# Side-chain swaps in a minibinder against holo-[acyl-carrier-protein] synthase

Target, bacterial holo-[acyl-carrier-protein] synthase: MVCGIGTDVVEILRIKKSCLRFGRRFLERVFTPNEIKYCQGKKRSYEHLAARFAAKEAVLKAFGVGWPIISLKNIEIVNDPITGSPEIQLYGRAKYVADSIQAHTIFITLSHSEHFATAFAVATKKVGY

Starting design, a three-helix minibinder of 83 residues: MRKLTKKQKKLMEKYKKEVEKINNSPEVIAYGDAMDKIEAKGNITEEEVDKIQKKFPFIKGKIMKEFKKLFKKFEKELKKINS

Backbone model:
Amino acid sequence: MVCGIGTDVVEILRIKKSCLRFGRRFLERVFTPNEIKYCQGKKRSYEHLAARFAAKEAVLKAFGVGWPIISLKNIEIVNDPITGSPEIQLYGRAKYVADSIQAHTIFITLSHSEHFATAFAVATKKVGY
Amino acid sequence: MRKLTKKQKKLMEKYKKEVEKINNSPEVIAYGDAMDKIEAKGNITEEEVDKIQKKFPFIKGKIMKEFKKLFKKFEKELKKINS
Repeated sequence: MVCGIGTDVVEILRIKKSCLRFGRRFLERVFTPNEIKYCQGKKRSYEHLAARFAAKEAVLKAFGVGWPIISLKNIEIVNDPITGSPEIQLYGRAKYVADSIQAHTIFITLSHSEHFATAFAVATKKVGY
Repeated sequence: MRKLTKKQKKLMEKYKKEVEKINNSPEVIAYGDAMDKIEAKGNITEEEVDKIQKKFPFIKGKIMKEFKKLFKKFEKELKKINS
């Protein structure tokens, strides 16, 4: 059963401007070391970073919470090494909030052009007994 | 195991395609071409990005509003098929 829905859109240049203004400090505040490593290994790294930023925001909206209650580093996008499919890993307060609303699985869909990144997040409960 | 219903998966795919339509609109393409031209010259500065954004004020207004309308429709339709 769906228990939360979140969507977000991010202009990729917003991510570029933040990197130009704040440097690596911005990256390390928002993204996990694994995410930075993965995205910087890609062509068009800012598109991949923006997609992950949008995904984190979409997940927060699906939980019904906003920044700064949950650090964005507590929501990690991990790509399946074989299929490349994005999956959500939760840590810290993000995991606690997900457990409190009984969100068992979070489905994520990412899309981007050269200039916009979008994310759809759907949180689902366990089918109960 | 991930268990979205067939209707839920179809709805997510529908709205992914609607997002792609907005991304391929003439306004978004024109904005992208302007930014590509600046990037091709070398280093981009915050001032150059601000100049382009001022030339395309409808990006922050009209286009972002269209994404938000689309997302609201998605949320309403997904909630309907959840019950």

The site on the target spanned a sheet bearing Ile5, Val9, Phe107, Phe116, Phe120 and Val122, a loop running from Ser113 to His115, and a helix presenting Leu13, Lys16, Lys17 and Leu20. No experiments were involved: structures and binding effects alike were computational predictions. Each variant was built on the current lead, the best design up to that point, and compared with it. The starting design could not be placed on the target with confidence.

## The binder's long flanking helices

In the L4M/Y15L/I44V variant, predicted binding was weaker than in the starting design. The swaps put a flexible methionine into helix 1, removed an aromatic ring from the same helix and shortened a loop residue. Without a reliable model of either complex, the loss could not be traced to any contact.

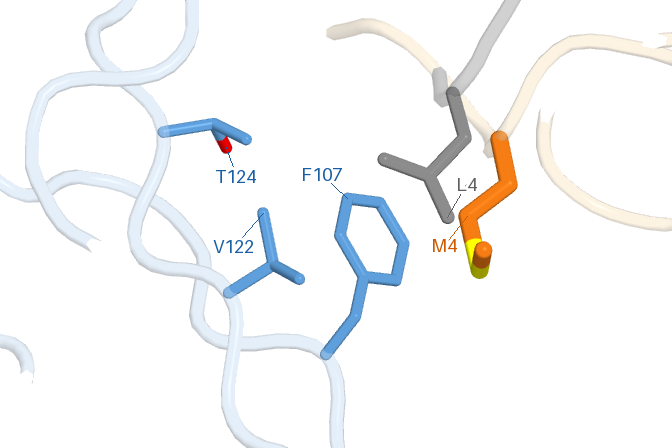
The L4M swap, with the old side chain in gray, the new one in orange, and target Phe107, Val122 and Thr124 in blue. Throughout, dashed lines are the polar contacts of just the one model drawn; the text counts only contacts that most of the models share.

The computed effect of Q8N/V19L was unfavorable. Both swaps lay in helix 1, one shortening a polar side chain and the other enlarging a nonpolar one. Asparagine generally suits helices less well than glutamine, but the binder's placement remained too uncertain to support an explanation.

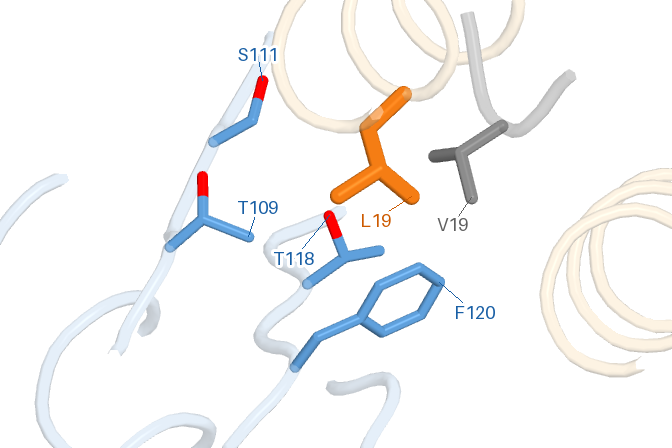
The V19L swap, shown with target Thr109, Ser111, Thr118 and Phe120.

The R2K/N23T/L78A variant was expected to bind less tightly than the current lead. In helix 1 it kept a positive charge and traded an amide for a branched alcohol, while in helix 3 it gave up nonpolar surface. No dependable binding mode emerged to show which change mattered.

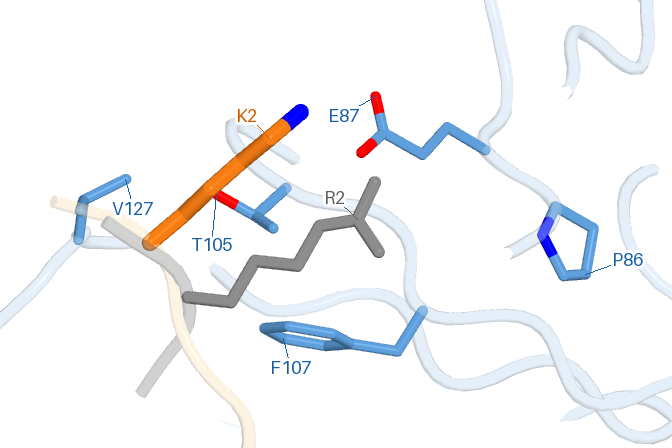
The R2K swap, shown with target Glu87, Phe107 and Val127.

With Q53W/F74M/L78G, the modelled association was also weaker. Helix 3 gained a bulky ring near its start, lost one farther along and received a glycine. The glycine may have loosened the helix, although there were no trustworthy contacts to interpret.

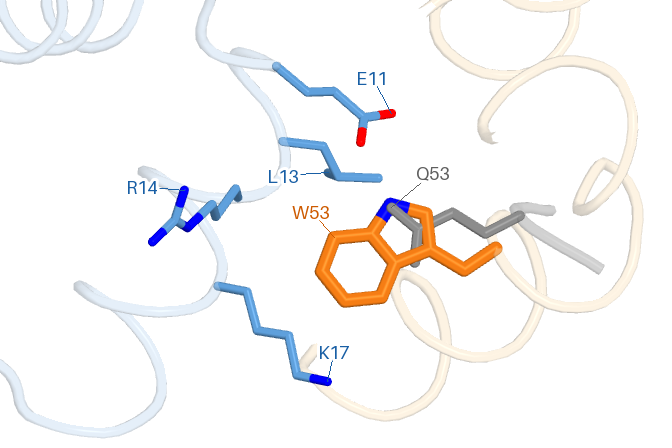
The Q53W swap, shown with target Glu11, Leu13, Arg14 and Lys17.

Q53L alone was predicted to be neutral. Replacing this helix 3 amide with a nonpolar group of similar size left the binder's position unresolved, and the starting design remained the lead.

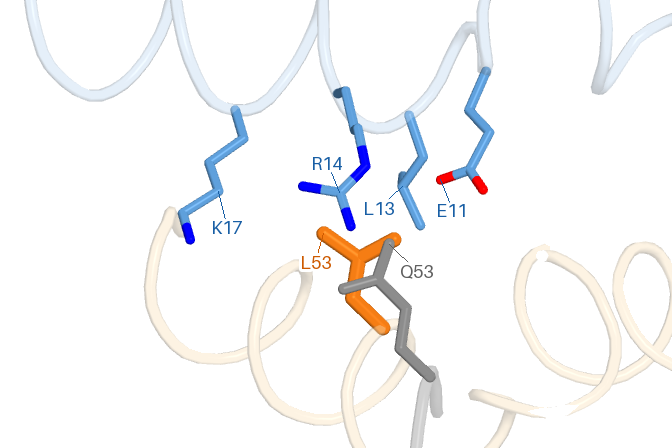
The Q53L swap, shown with target Glu11, Leu13, Arg14 and Lys17.

The Q8M/K60I variant was expected to bind more tightly, and it became the current lead. The binder now adopted a well-defined position, with Met8 in helix 1 resting against target Phe107, Val122 and Thr124, and Ile60 in helix 3 against target Glu11. Methionine plausibly suited that largely nonpolar patch of sheet better than glutamine, whose amide is costly to bury. Because the swaps arrived together, neither could be credited alone.

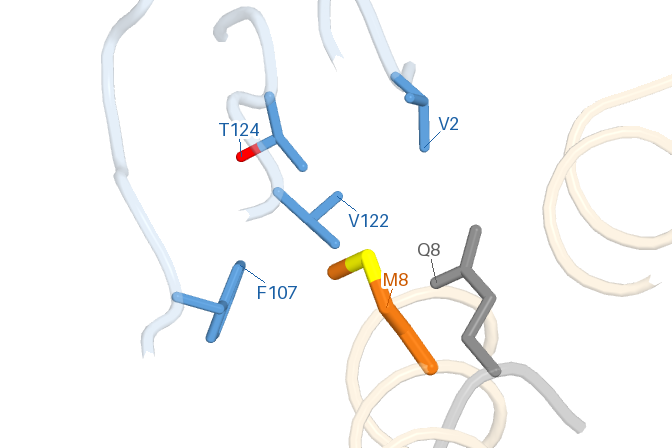
The Q8M swap, shown with target Val2, Phe107, Val122 and Thr124.

## Helix 2 and the target loop around His115

In the V28L variant, predicted binding was weaker than in the current lead. Binder Val28, in helix 2, had lain against target Phe116, whereas with leucine the complex could no longer be modelled reliably. This suggested that the space beside the ring accommodated a compact side chain better than a longer one.

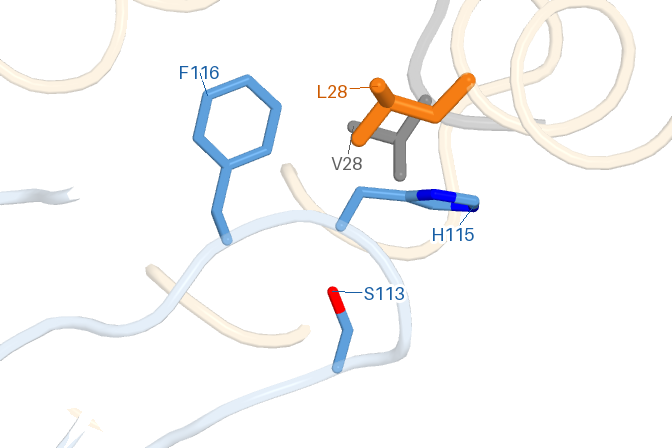
The V28L swap, shown with target Ser113, His115 and Phe116.

The computed effect of S25R/Y31I/Q53L was favorable, and all three swaps were carried forward. In helix 2, Tyr31 had formed a hydrogen bond to target Glu11 and contacted target His115 and Phe116; Ile31 retained only the His115 contact. Binder Leu53 met target Leu13, as the glutamine had, but offered a better nonpolar match. Loop position 25 made no lasting contact before or after.

Nearby, binder Met35 moved from target His115 to Lys16, and binder Ile44 reached target Lys16 and Leu20. Binder Glu46 lost its salt bridge to target Arg21, and binder Val49 left target Lys17. The gain may have reflected this resettling along the target helix. Q53L had been neutral in the starting design, but its share here was not isolated.

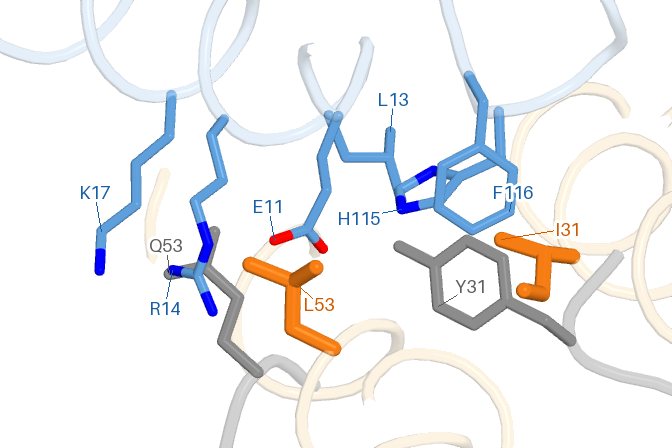
The Y31I and Q53L swaps, shown with target Glu11, Leu13, His115 and Phe116.

The I29K variant was expected to hold the target more tightly and took over as the lead. Like the isoleucine before it, Lys29 in helix 2 only grazed target Glu114. However, a close approach between binder Asp36 and that glutamate disappeared, and binder Asn23 gained a hydrogen bond to target Ser111. The lysine probably helped indirectly, by offsetting the local negative charge or shifting the helix so that the two acids separated.

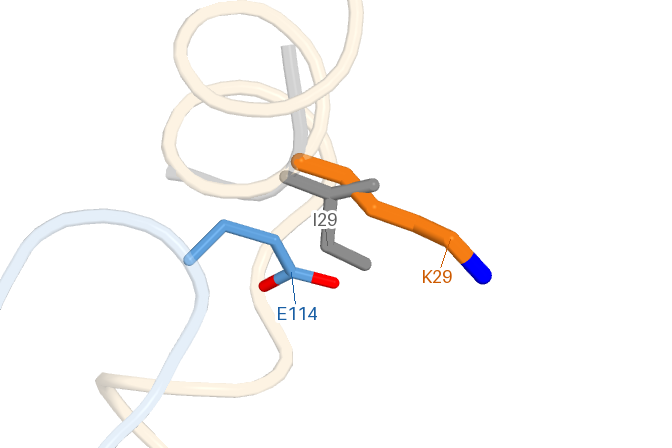
The I29K swap, shown with target Glu114.

With V28G, the modelled association was weaker. Glycine gave up the contact with target Phe116, and binder Asp36 again approached target Glu114. Hydrogen bonds from binder Asn23 to target Ser111 and from binder Glu75 to target Thr7 were lost, as was the contact of binder Met35 with target Lys16. Since both a larger and a smaller residue had fared worse, valine appeared to fit the available space, although glycine may also have destabilized helix 2.

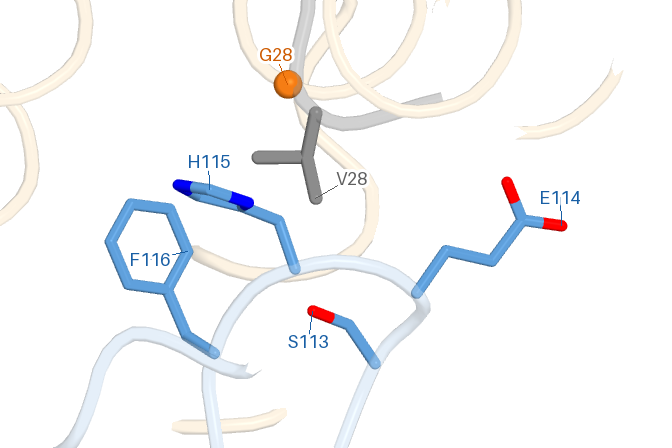
The V28G swap, shown with target Ser113, Glu114, His115 and Phe116.

## The target helix and the face of the sheet

The prediction for K16S/I44L/V49A was unfavorable. Binder Lys16, in helix 1, had lain against target Thr109, whereas serine only skimmed that residue and target Phe120. In the binder loop, Leu44 kept the contact with target Leu20 and added target Lys16. In helix 3, Ala49 stayed on target Leu13 but exchanged target Lys16 for Lys17. Binder Glu46 and Asp50 lost their packing against that same Lys17, while binder Glu75 reached target Ile5. The two shortened side chains may have filled the interface less well, but their effects could not be separated from that of I44L.

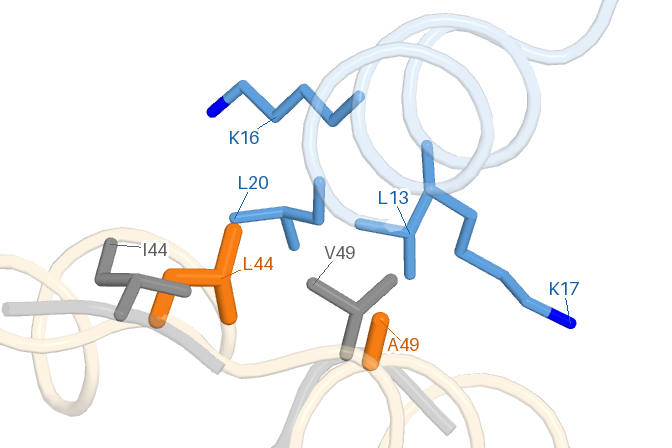
The V49A and I44L swaps, shown with target Leu13, Lys16, Lys17 and Leu20.

The K9L/V19A/I52V variant was expected to bind more tightly and became the current lead. In helix 1, Leu9 took over the lysine's contact with target Phe107, and Ala19 kept target Phe120 while losing Thr118. In helix 3, Val52 remained against target Leu13. Elsewhere, binder Thr5, Met35 and Ile60 lost contact with target Phe107, Lys16 and Glu11, respectively. The contacts therefore did not explain the gain, although an uncharged leucine could have been easier than lysine to bury beside the aromatic ring.

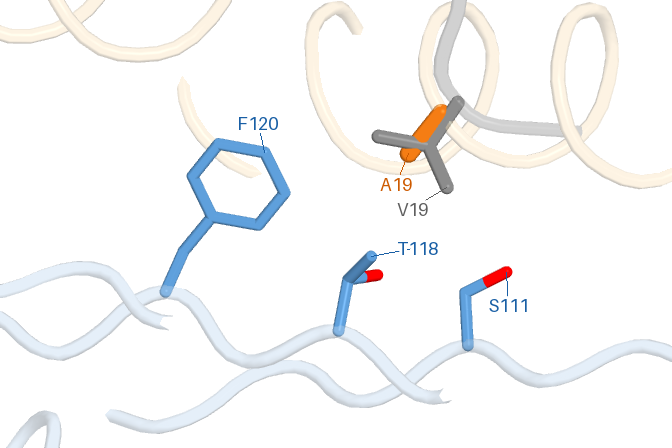
The V19A swap, shown with target Ser111, Thr118 and Phe120.

In the M1L/F74I/K79I variant, predicted binding was far weaker. Binder Phe74, in helix 3, had spanned target Ile5, Thr7, Phe120 and Val122, of which isoleucine reached only Phe120. At the binder's N terminus, Met1 had rested on target Val127, while leucine merely brushed target Met1. Position 79 in helix 3 lost a marginal contact with target Ile5. Binder Ala19 and Phe71 also came away from target Phe120, and binder Lys16 from target Thr109. Removal of a broad ring bridging several strands was the likeliest cause of this loosening, although F74I was not tested alone.

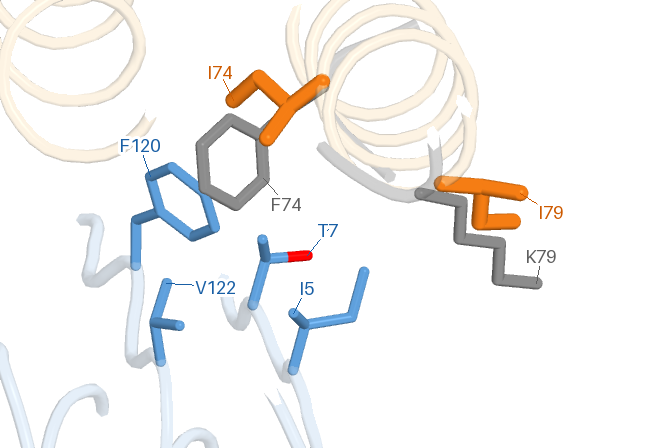
The F74I and K79I swaps, shown with target Ile5, Thr7, Phe120 and Val122.

The computed effect of K7E/K55Q/M64L was neutral, and the lead was retained. Binder positions 7, in helix 1, and 55, in helix 3, had no persistent contact with the target in either form, which probably explained why their charges could change. Leu64 in helix 3 met target Val9 and Phe116 just as methionine had, suggesting that this patch accepted either medium-sized nonpolar side chain.

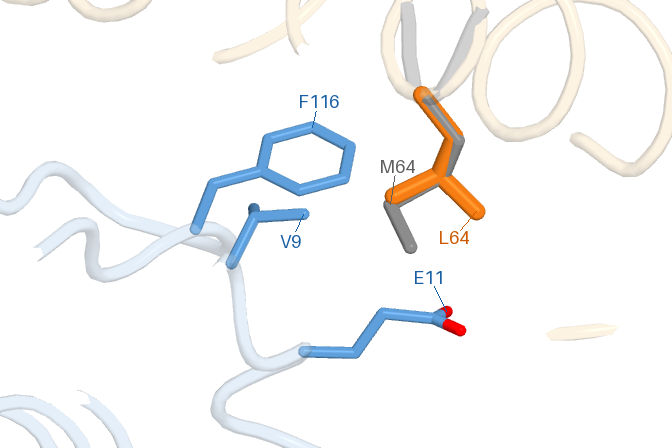
The M64L swap, shown with target Val9, Glu11 and Phe116.

## Loops on either side of the interface

The K29M/G32D/L70F variant was expected to bind much less tightly than the current lead. In helix 2, Gly32 had scarcely reached target Glu114. Aspartate pressed against it, bringing like charges together despite forming a hydrogen bond to the backbone of target His115. Met29 lacked both the lysine's charge and its light contact with Glu114, and binder Asp36 drew close to that acid again. Binder Asn23 lost its hydrogen bond to target Ser111, and binder Lys16 its contact with target Thr109.

In helix 3, Phe70 engaged target Phe120 more fully than leucine had, and binder Thr5 and Lys79 gained packing with target Phe107 and Ile5, respectively. Repulsion at the target loop plausibly outweighed these additions, a reading consistent with the I29K result, though no swap was isolated here.

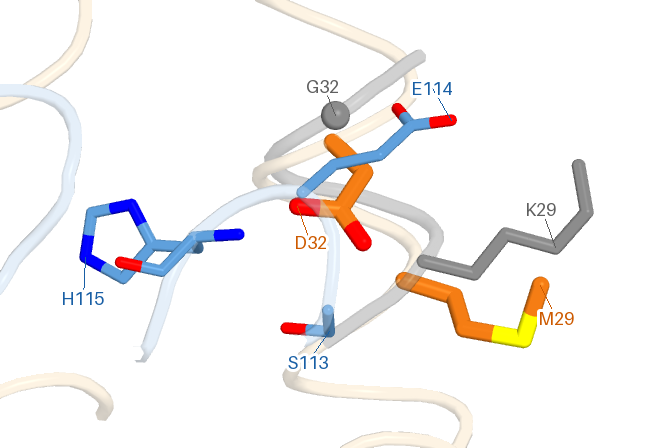
The G32D and K29M swaps, shown with target Ser113, Glu114 and His115.

With I44V, the modelled association was about as strong as in the current lead, and the swap was not adopted. Binder Ile44 had leaned on target Leu20, whereas the shorter valine made only glancing contact with target Lys16 and Leu20. Close packing by this loop residue apparently contributed little.

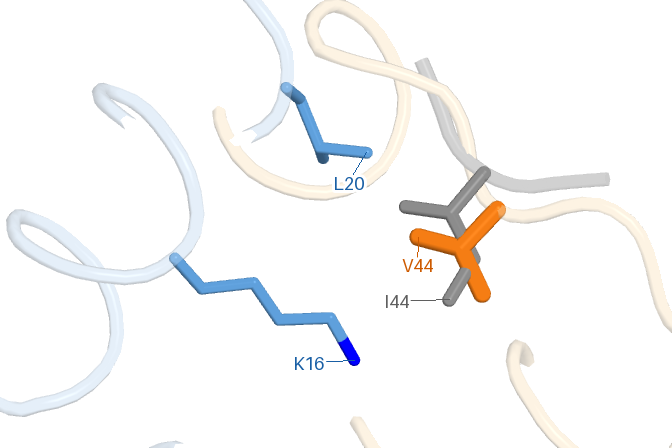
The I44V swap, shown with target Lys16 and Leu20.

## The interface as a whole

The best design was the K9L/V19A/I52V variant, which also carried Q8M/K60I, S25R/Y31I/Q53L and I29K. It was predicted to bind far better than the starting design, through a confidently modelled interface.

Final sequence: MRKLTKKMLKLMEKYKKEAEKINNRPEVKAIGDAMDKIEAKGNITEEEVDKVLKKFPFIIGKIMKEFKKLFKKFEKELKKINS

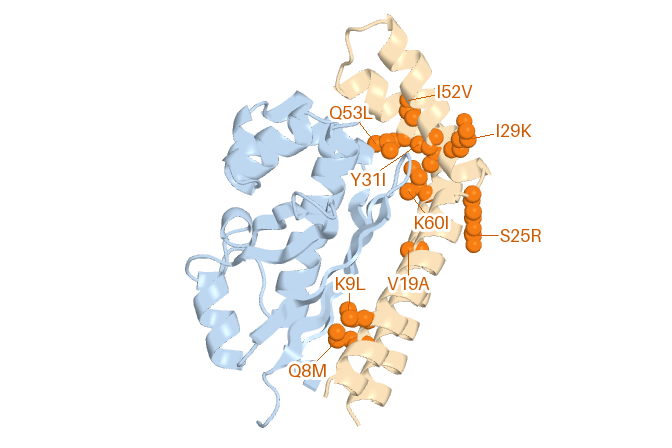
The final complex, with the target in pale blue, the binder in pale orange and the side chains that differ from the start as orange spheres.

The predictions favored broad nonpolar coverage of the target sheet. From binder helix 1, Met8, Leu9 and Met12 gathered around target Phe107, while Tyr15 and Ala19 met target Phe120. From helix 3, Ile60, Ile63 and Met64 covered target Phe116, and Phe67, Phe71, Phe74 and Leu78 extended across the strands. A large aromatic side chain appeared valuable at binder position 74, whereas methionine or leucine served at 64.

Near the target loop, the predictions favored a compact valine at binder position 28, a lysine at 29, and an arrangement that let binder Asn23 hydrogen-bond to target Ser111. Along the target helix, the nonpolar binder residues Met35, Val49, Val52 and Leu53 surrounded target Leu13. Acids suited the basic parts of the site, where binder Asp36, Glu39 and Asp50 paired with target Arg44, Lys16 and Lys17, respectively, although these pairs were not tested directly.

The clearest changes to avoid were lengthening or removing the side chain of binder Val28. On the less direct evidence of combined swaps, the predictions also disfavored adding negative charge beside target Glu114, shortening binder Lys16 and Val49, and giving up the ring of binder Phe74.